# Designing a minibinder for chemotaxis protein CheX

Target, CheX from a Myxococcales bacterium: MINEQQISDVTLEVWSTMLEGEPAPAELAPAESYVSASVSISGAWHGTVLINCSTDLASSVACSMFELEREDLDDELISDAIGELANMIGGALKCLIPGSCTLSMPTVIKHLRVDDIRYPNQTPGATRAFTVGGQALRVVVLRGEGQPVSAVA

Starting binder: DLKDEFKEAFRELRREYRARLREADEGDDDDDDYERRYNRRRLRRDFWRSLFRLWERYLELRNQ

The two are predicted to dock like this:
Amino acid sequence: MINEQQISDVTLEVWSTMLEGEPAPAELAPAESYVSASVSISGAWHGTVLINCSTDLASSVACSMFELEREDLDDELISDAIGELANMIGGALKCLIPGSCTLSMPTVIKHLRVDDIRYPNQTPGATRAFTVGGQALRVVVLRGEGQPVSAVA
Amino acid sequence: DLKDEFKEAFRELRREYRARLREADEGDDDDDDYERRYNRRRLRRDFWRSLFRLWERYLELRNQ
């Protein structure tokens, strides 16, 4: 089973390898809006990895990935970057699951309130919130309905 | 160090992507805006796919 410490370790690893800043565990900071992404894991285990980013953090992530200034960003590039962030975190978390699993393409959604996104057939699992330069980041692991829990040992 | 190797490969990938964008823009003098946008999106998709493959290789090597 994926736990909060594993989420923290993977998140810090992603930031330390390809992004600027340092995620620090914290209560989720307020934000006016979010760019969020999810990827599904299927196979020996079924679930979803959801990343919530404040819009300001999403812009910073995109700048880091492309080495661009904020004035050079567009919405599509920001969405792509957050999708890739979900791929990276999801891929690293997938490595922790025994057995063969595959990762879906990411789904990216812009929204106003952090809890506007719903996954009606999945059960909440481990969750970890961070600040990155004062900006909100949250990583949520959801388990699929009817999914065998033993696929993650 | 494995992290340093990943960071260097990532820098090279960004450099290659920017070079391909410049070549595509130079070759599109006669193309309409739709074709230019399509080519740029294809190059972006290729970039993201290549980055994810670098990440997967890094994860594989880190785990031994």

All structures here are computer models, and the binding outcomes drawn from them are predictions, not measurements.

## F to Y at position 10, R to Y at position 18

How do two tyrosines fare in the binder's first helix? The mutant ranks far lower than the starting design, which remains the reference. Y10 keeps target M18 but loses M65. Y18 rests against target E67, without arginine's salt bridge to it or its hydrogen bonds to the backbone of F66 and E67. Either edit could be responsible.

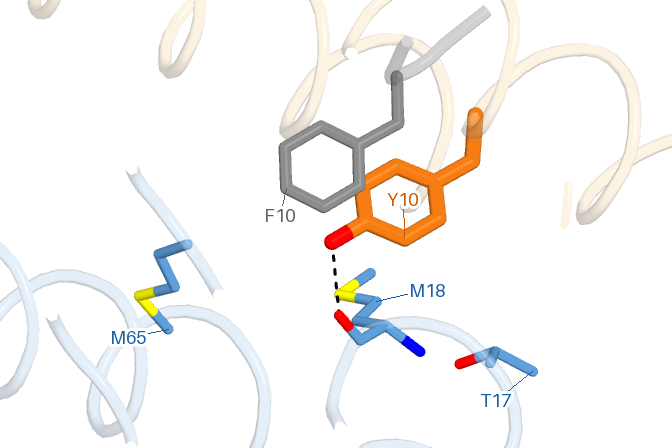
F to Y at position 10 near target T17, M18 and M65, with the old side chain gray, the new one orange and target residues blue. Throughout, dashed lines are the polar contacts of just the one model drawn; the text follows the consensus of the predictions, so the two can differ.

## R to H at position 18, F to Y at position 47

What happens with one edit in each helix? This mutant ranks higher and becomes the reference. H18 gives up the salt bridge to target E67 but keeps the F66 backbone hydrogen bond and touches L68. Y47 still lies against target F66 and adds a hydrogen bond to the M65 backbone. Its hydroxyl may supply a useful anchor, though neither edit is tested alone.

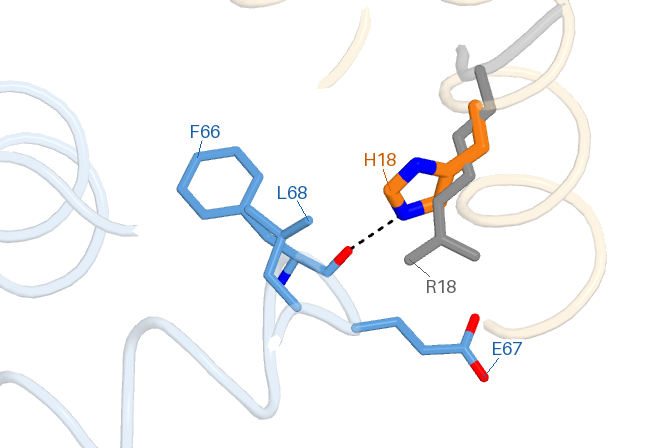
R to H at position 18, with target F66, E67 and L68.

## Y to I at position 17, F to M at position 52

Can nonaromatic side chains replace these rings? The ranking falls far below the reference. I17 loses tyrosine's contact with target F66, while M52 still meets target N87 and L103. The binder also shifts, perhaps because the shorter isoleucine no longer supports it against F66.

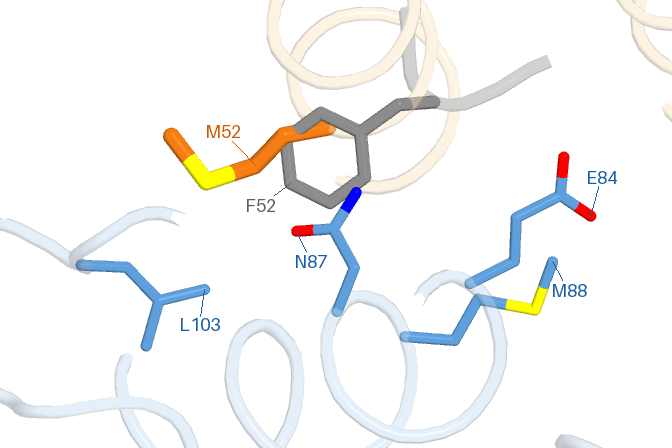
F to M at position 52, with target E84, N87, M88 and L103.

## L to Y at position 59, R to Y at position 62

What about tyrosines near the end of the second helix? The mutant ranks lower. Y59 keeps target A92 and trades C95 for V10 and L96. Y62 has no steady contact, whereas arginine formed a salt bridge with target E13. Losing that charge pair may contribute.

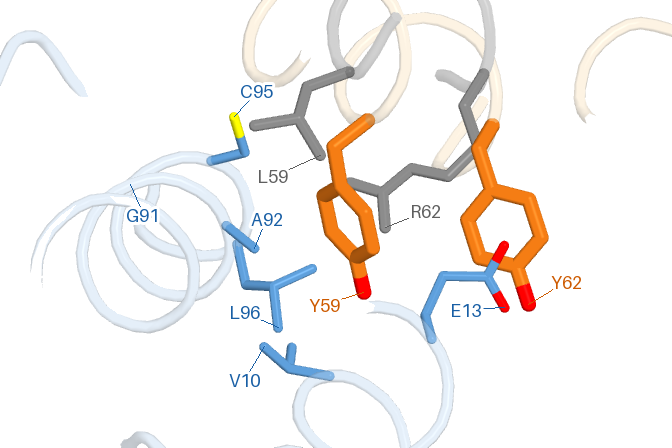
L to Y at position 59 and R to Y at position 62, with target V10, E13, A92, C95 and L96.

## R to K at position 14, Y to R at position 58

How does the binder take these basic residues? It ranks far lower. K14 swaps a hydrogen bond to the target's S64 backbone for a salt bridge with E67. R58 pairs with target E13 but lacks tyrosine's packing against E13 and T17, and binder K3 loses target S16 and T17. New salt bridges apparently do not make up for these losses.

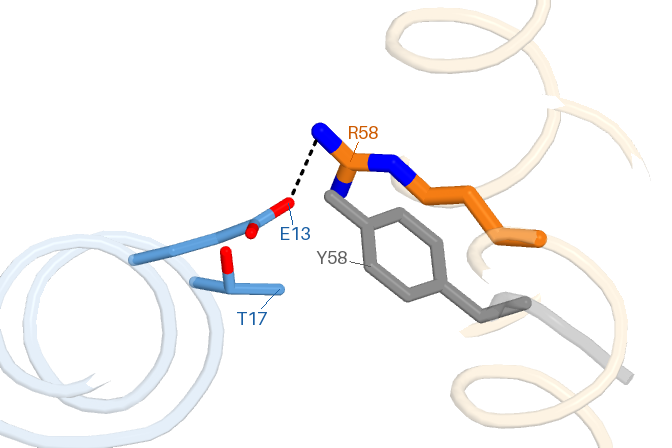
Y to R at position 58, with target E13 and T17.

## W to N at position 55, Y to N at position 58

Can asparagine stand in for both aromatics? The result ranks far lower, and the model cannot place the binder reliably. In the reference, W55 lies against target E13, V14, T17, M18 and M88 and hydrogen-bonds to the M88 backbone, while Y58 bonds to E13. Small polar side chains probably cannot cover this largely nonpolar patch.

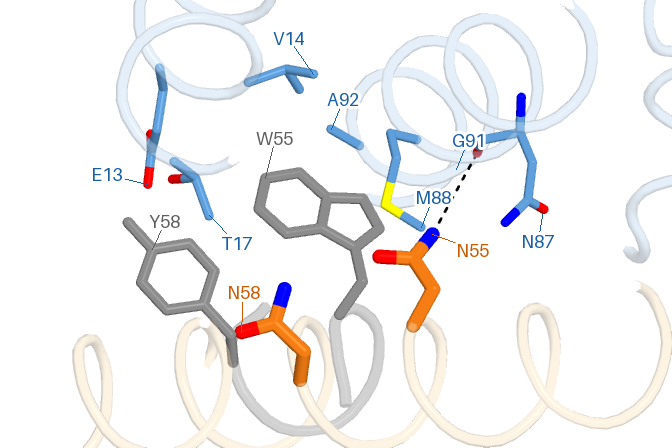
W to N at position 55 and Y to N at position 58, with target E13, V14, T17 and M88.

## W to H at position 55, L to F at position 59

Do different rings suit these second-helix positions? This pair also ranks far lower. Of tryptophan's partners, H55 retains only target M88, and the binder shifts. F59 keeps target A92 and C95 and adds E13, so the smaller ring at 55 is the likelier cause.

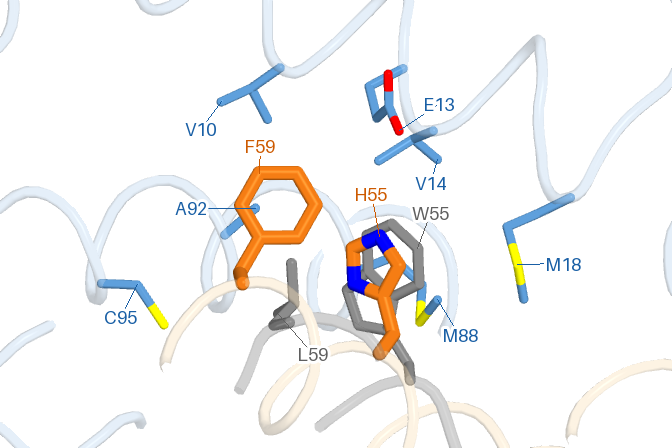
W to H at position 55 and L to F at position 59, with target E13, V14, M18, M88, A92 and C95.

## R to H at position 41, W to Y at position 48

What follows from these edits midway along the second helix? The mutant drops far below the reference. H41 loses the salt bridge to target E76 and meets M105 instead. Y48 leaves target M65 and F66, hydrogen-bonds to the D80 backbone and lies against G83, E84, N87 and P106. Both anchors have moved, so the blame cannot be divided.

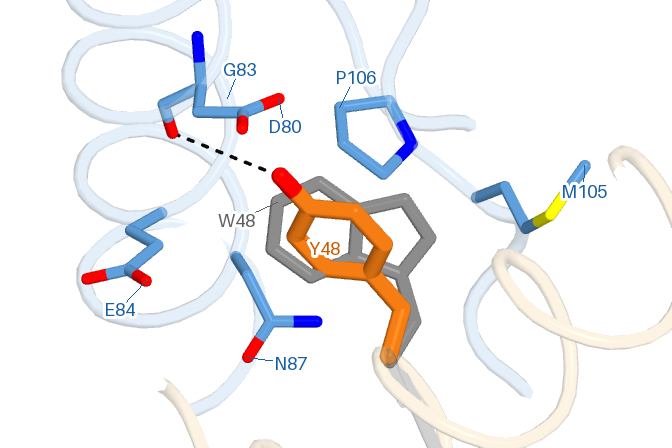
W to Y at position 48, with the old binder laid onto the new pose near target D80, G83, E84, N87 and P106.

## F to M at position 10, Y to L at position 58

Will methionine and leucine serve here? They rank far lower. M10 keeps target M18 and adds T17, but L58 makes no lasting contact, giving up tyrosine's packing and its hydrogen bond to target E13. This third setback involving position 58 suggests that tyrosine matters, although each comes with a second edit.

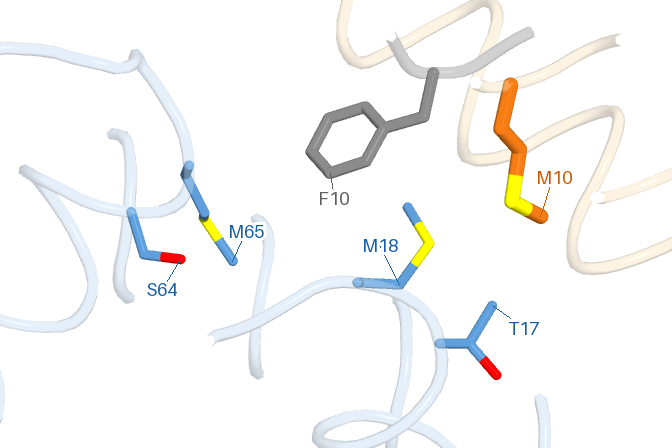
F to M at position 10, with target T17, M18, S64 and M65.

## R to K at position 37, W to L at position 48

How do two smaller side chains fare in the second helix? The mutant ranks higher and takes over as the reference. Neither residue at 37 steadily touches the target. L48 keeps tryptophan's contacts with target M65, F66, D80 and E84, losing only A81, while binder R44 packs against D80 and R45 gains a salt bridge to it. Compact leucine plausibly lets these arginines approach, though the edit at 37 could also contribute.

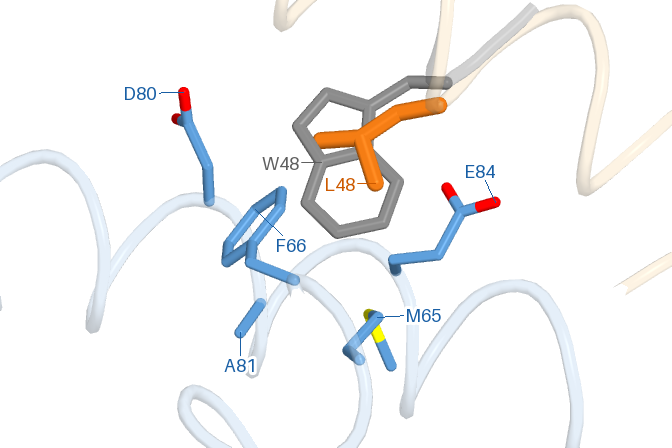
W to L at position 48, with target M65, F66, D80, A81 and E84.

## K to Q at position 7, E to M at position 56

What does removing two charges do? The ranking is about level, so the reference stays. Q7 keeps the hydrogen bond to the target's S16 backbone and replaces packing on T17 with a backbone bond. M56 newly touches target G91, but binder R45 loses D80. Gains and losses may cancel.

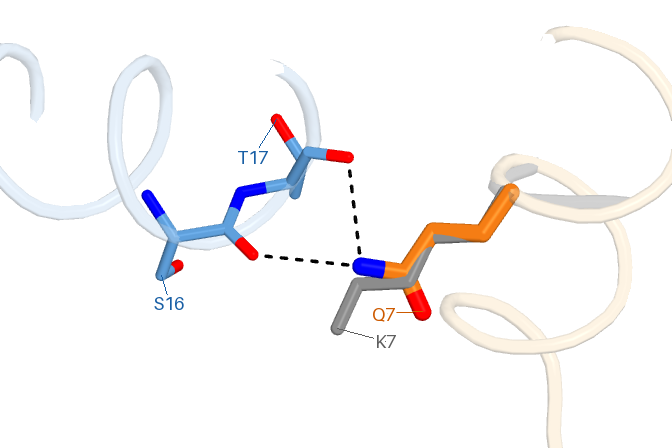
K to Q at position 7, with target S16 and T17.

## R to L at position 14, N to R at position 39

Does moving an arginine between helices matter? The ranking hardly changes, and neither edit is kept. L14 exchanges the hydrogen bond to target S64 for packing against F66 and E67, seemingly an even trade. Position 39 has no stable target contact before or after.

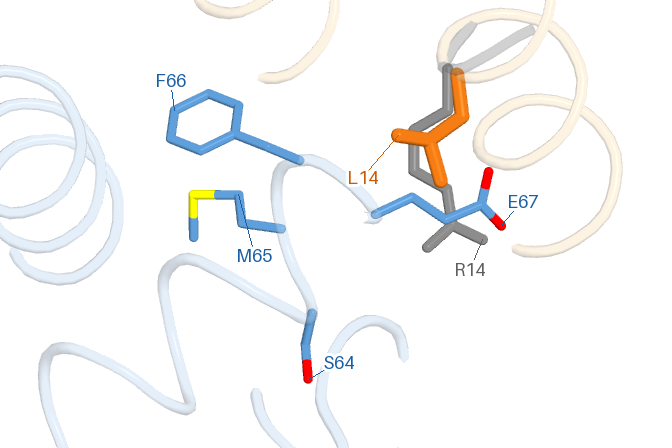
R to L at position 14, with target S64, M65, F66 and E67.

## F to L at position 10, L to Y at position 48

What if one ring is removed and another added? This mutant ranks far lower. L10 still touches target M18. Y48 hydrogen-bonds to the target's A81 backbone but loses M65, and binder F52 loses its backbone bond to E84. Both mutants carrying Y48 lose M65, suggesting that its polar tip fits this spot poorly.

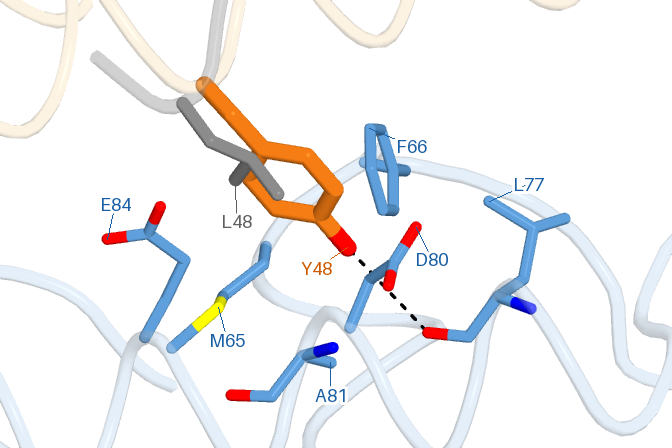
L to Y at position 48, with target M65, F66, D80, A81 and E84.

## R to L at position 14, F to M at position 52

How do these two edits work together? They rank about even with the reference and are not adopted. L14 again meets target F66 and E67. M52 loses target L103 but preserves N87 and the backbone bond to E84. Its tolerance here points to I17 as the likelier problem in the earlier pairing.

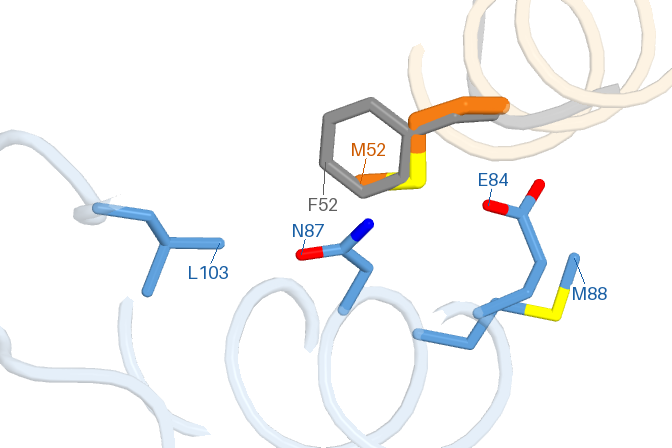
F to M at position 52, with target E84, N87, M88 and L103.

## F to H at position 10, A to G at position 19

What comes of histidine and glycine in the first helix? The rank is essentially unchanged, as is the reference. H10 touches target M18 just as phenylalanine does, so a more polar ring seems acceptable. Position 19 stays clear of the target.

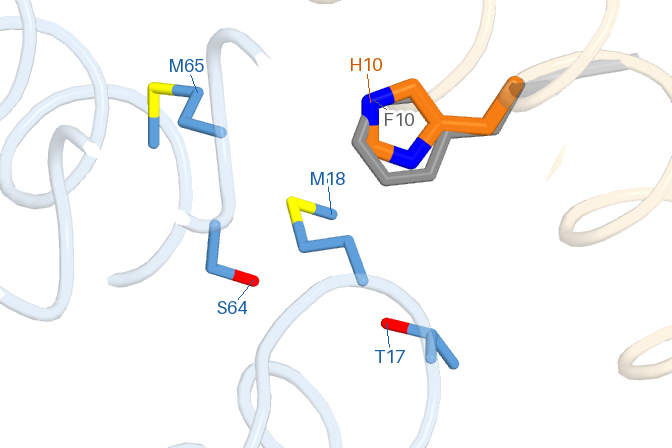
F to H at position 10, with target T17, M18, S64 and M65.

## F to H at position 10, R to K at position 36

And histidine with a different partner edit? Again the mutant ranks alongside the reference without replacing it. H10 keeps target M18, and position 36 has no steady contact either way. The earlier mutants with Y, M or L at 10 also keep M18, so their partner edits may explain their falls.

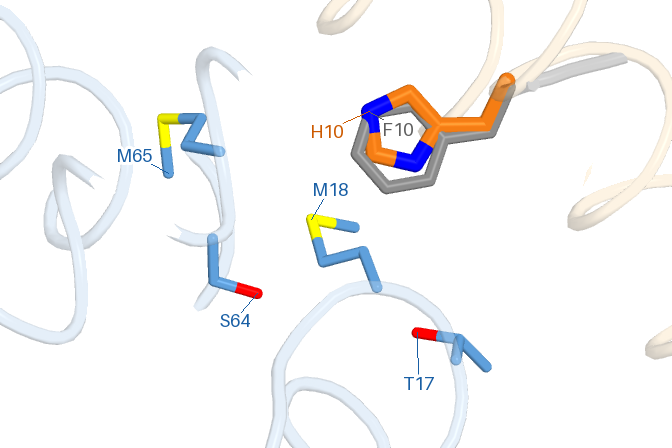
F to H at position 10, shown beside target T17, M18, S64 and M65.

## K to Q at position 7, R to L at position 14

Can the first helix spare two positive charges? The ranking holds about steady, and the reference stands. Q7 bonds to the backbone of target S16 and T17, while L14 lies against F66 and E67. Neither charge appears essential.

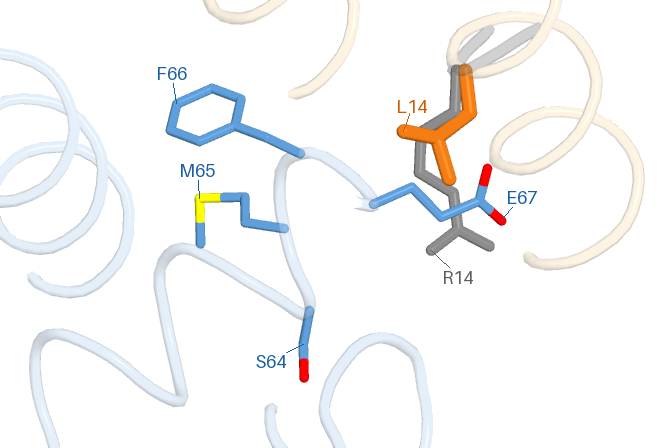
R to L at position 14, with target S64, M65, F66 and E67.

## The resulting design

The best design carries R to H at position 18, R to K at position 37, F to Y at position 47 and W to L at position 48. It ranks far higher than the start, with a confidently modelled interface.

Its sequence: DLKDEFKEAFRELRREYHARLREADEGDDDDDDYERKYNRRRLRRDYLRSLFRLWERYLELRNQ

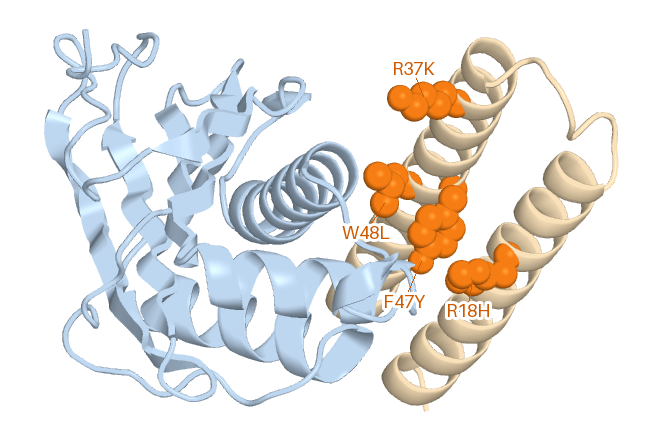
The whole final complex, with the target pale blue, the binder pale orange and side chains that differ from the start as orange spheres.

## What CheX wants from a binder

Because every mutant pairs two edits, preferences at single positions are inferences. The predictions favor large aromatics on the target patch formed by E13, V14, T17, M18 and M88: binder W55, with Y58 hydrogen-bonding to E13. Nearby, they favor keeping binder L59 against target A92 and C95, and R62 paired with E13.

Around target M65 and F66, they favor binder Y17 for packing, H18 and Y47 for backbone hydrogen bonds, and a compact nonpolar L48. Binder R41, R44 and R45 complement the target's acidic E76 and D80.

There is more latitude elsewhere, with binder Q7, H10, L14 and M52 all tolerated. The predictions argue against shrinking W55, replacing Y17 or Y58, placing tyrosine at 48, or giving up aromatic packing merely to add a salt bridge.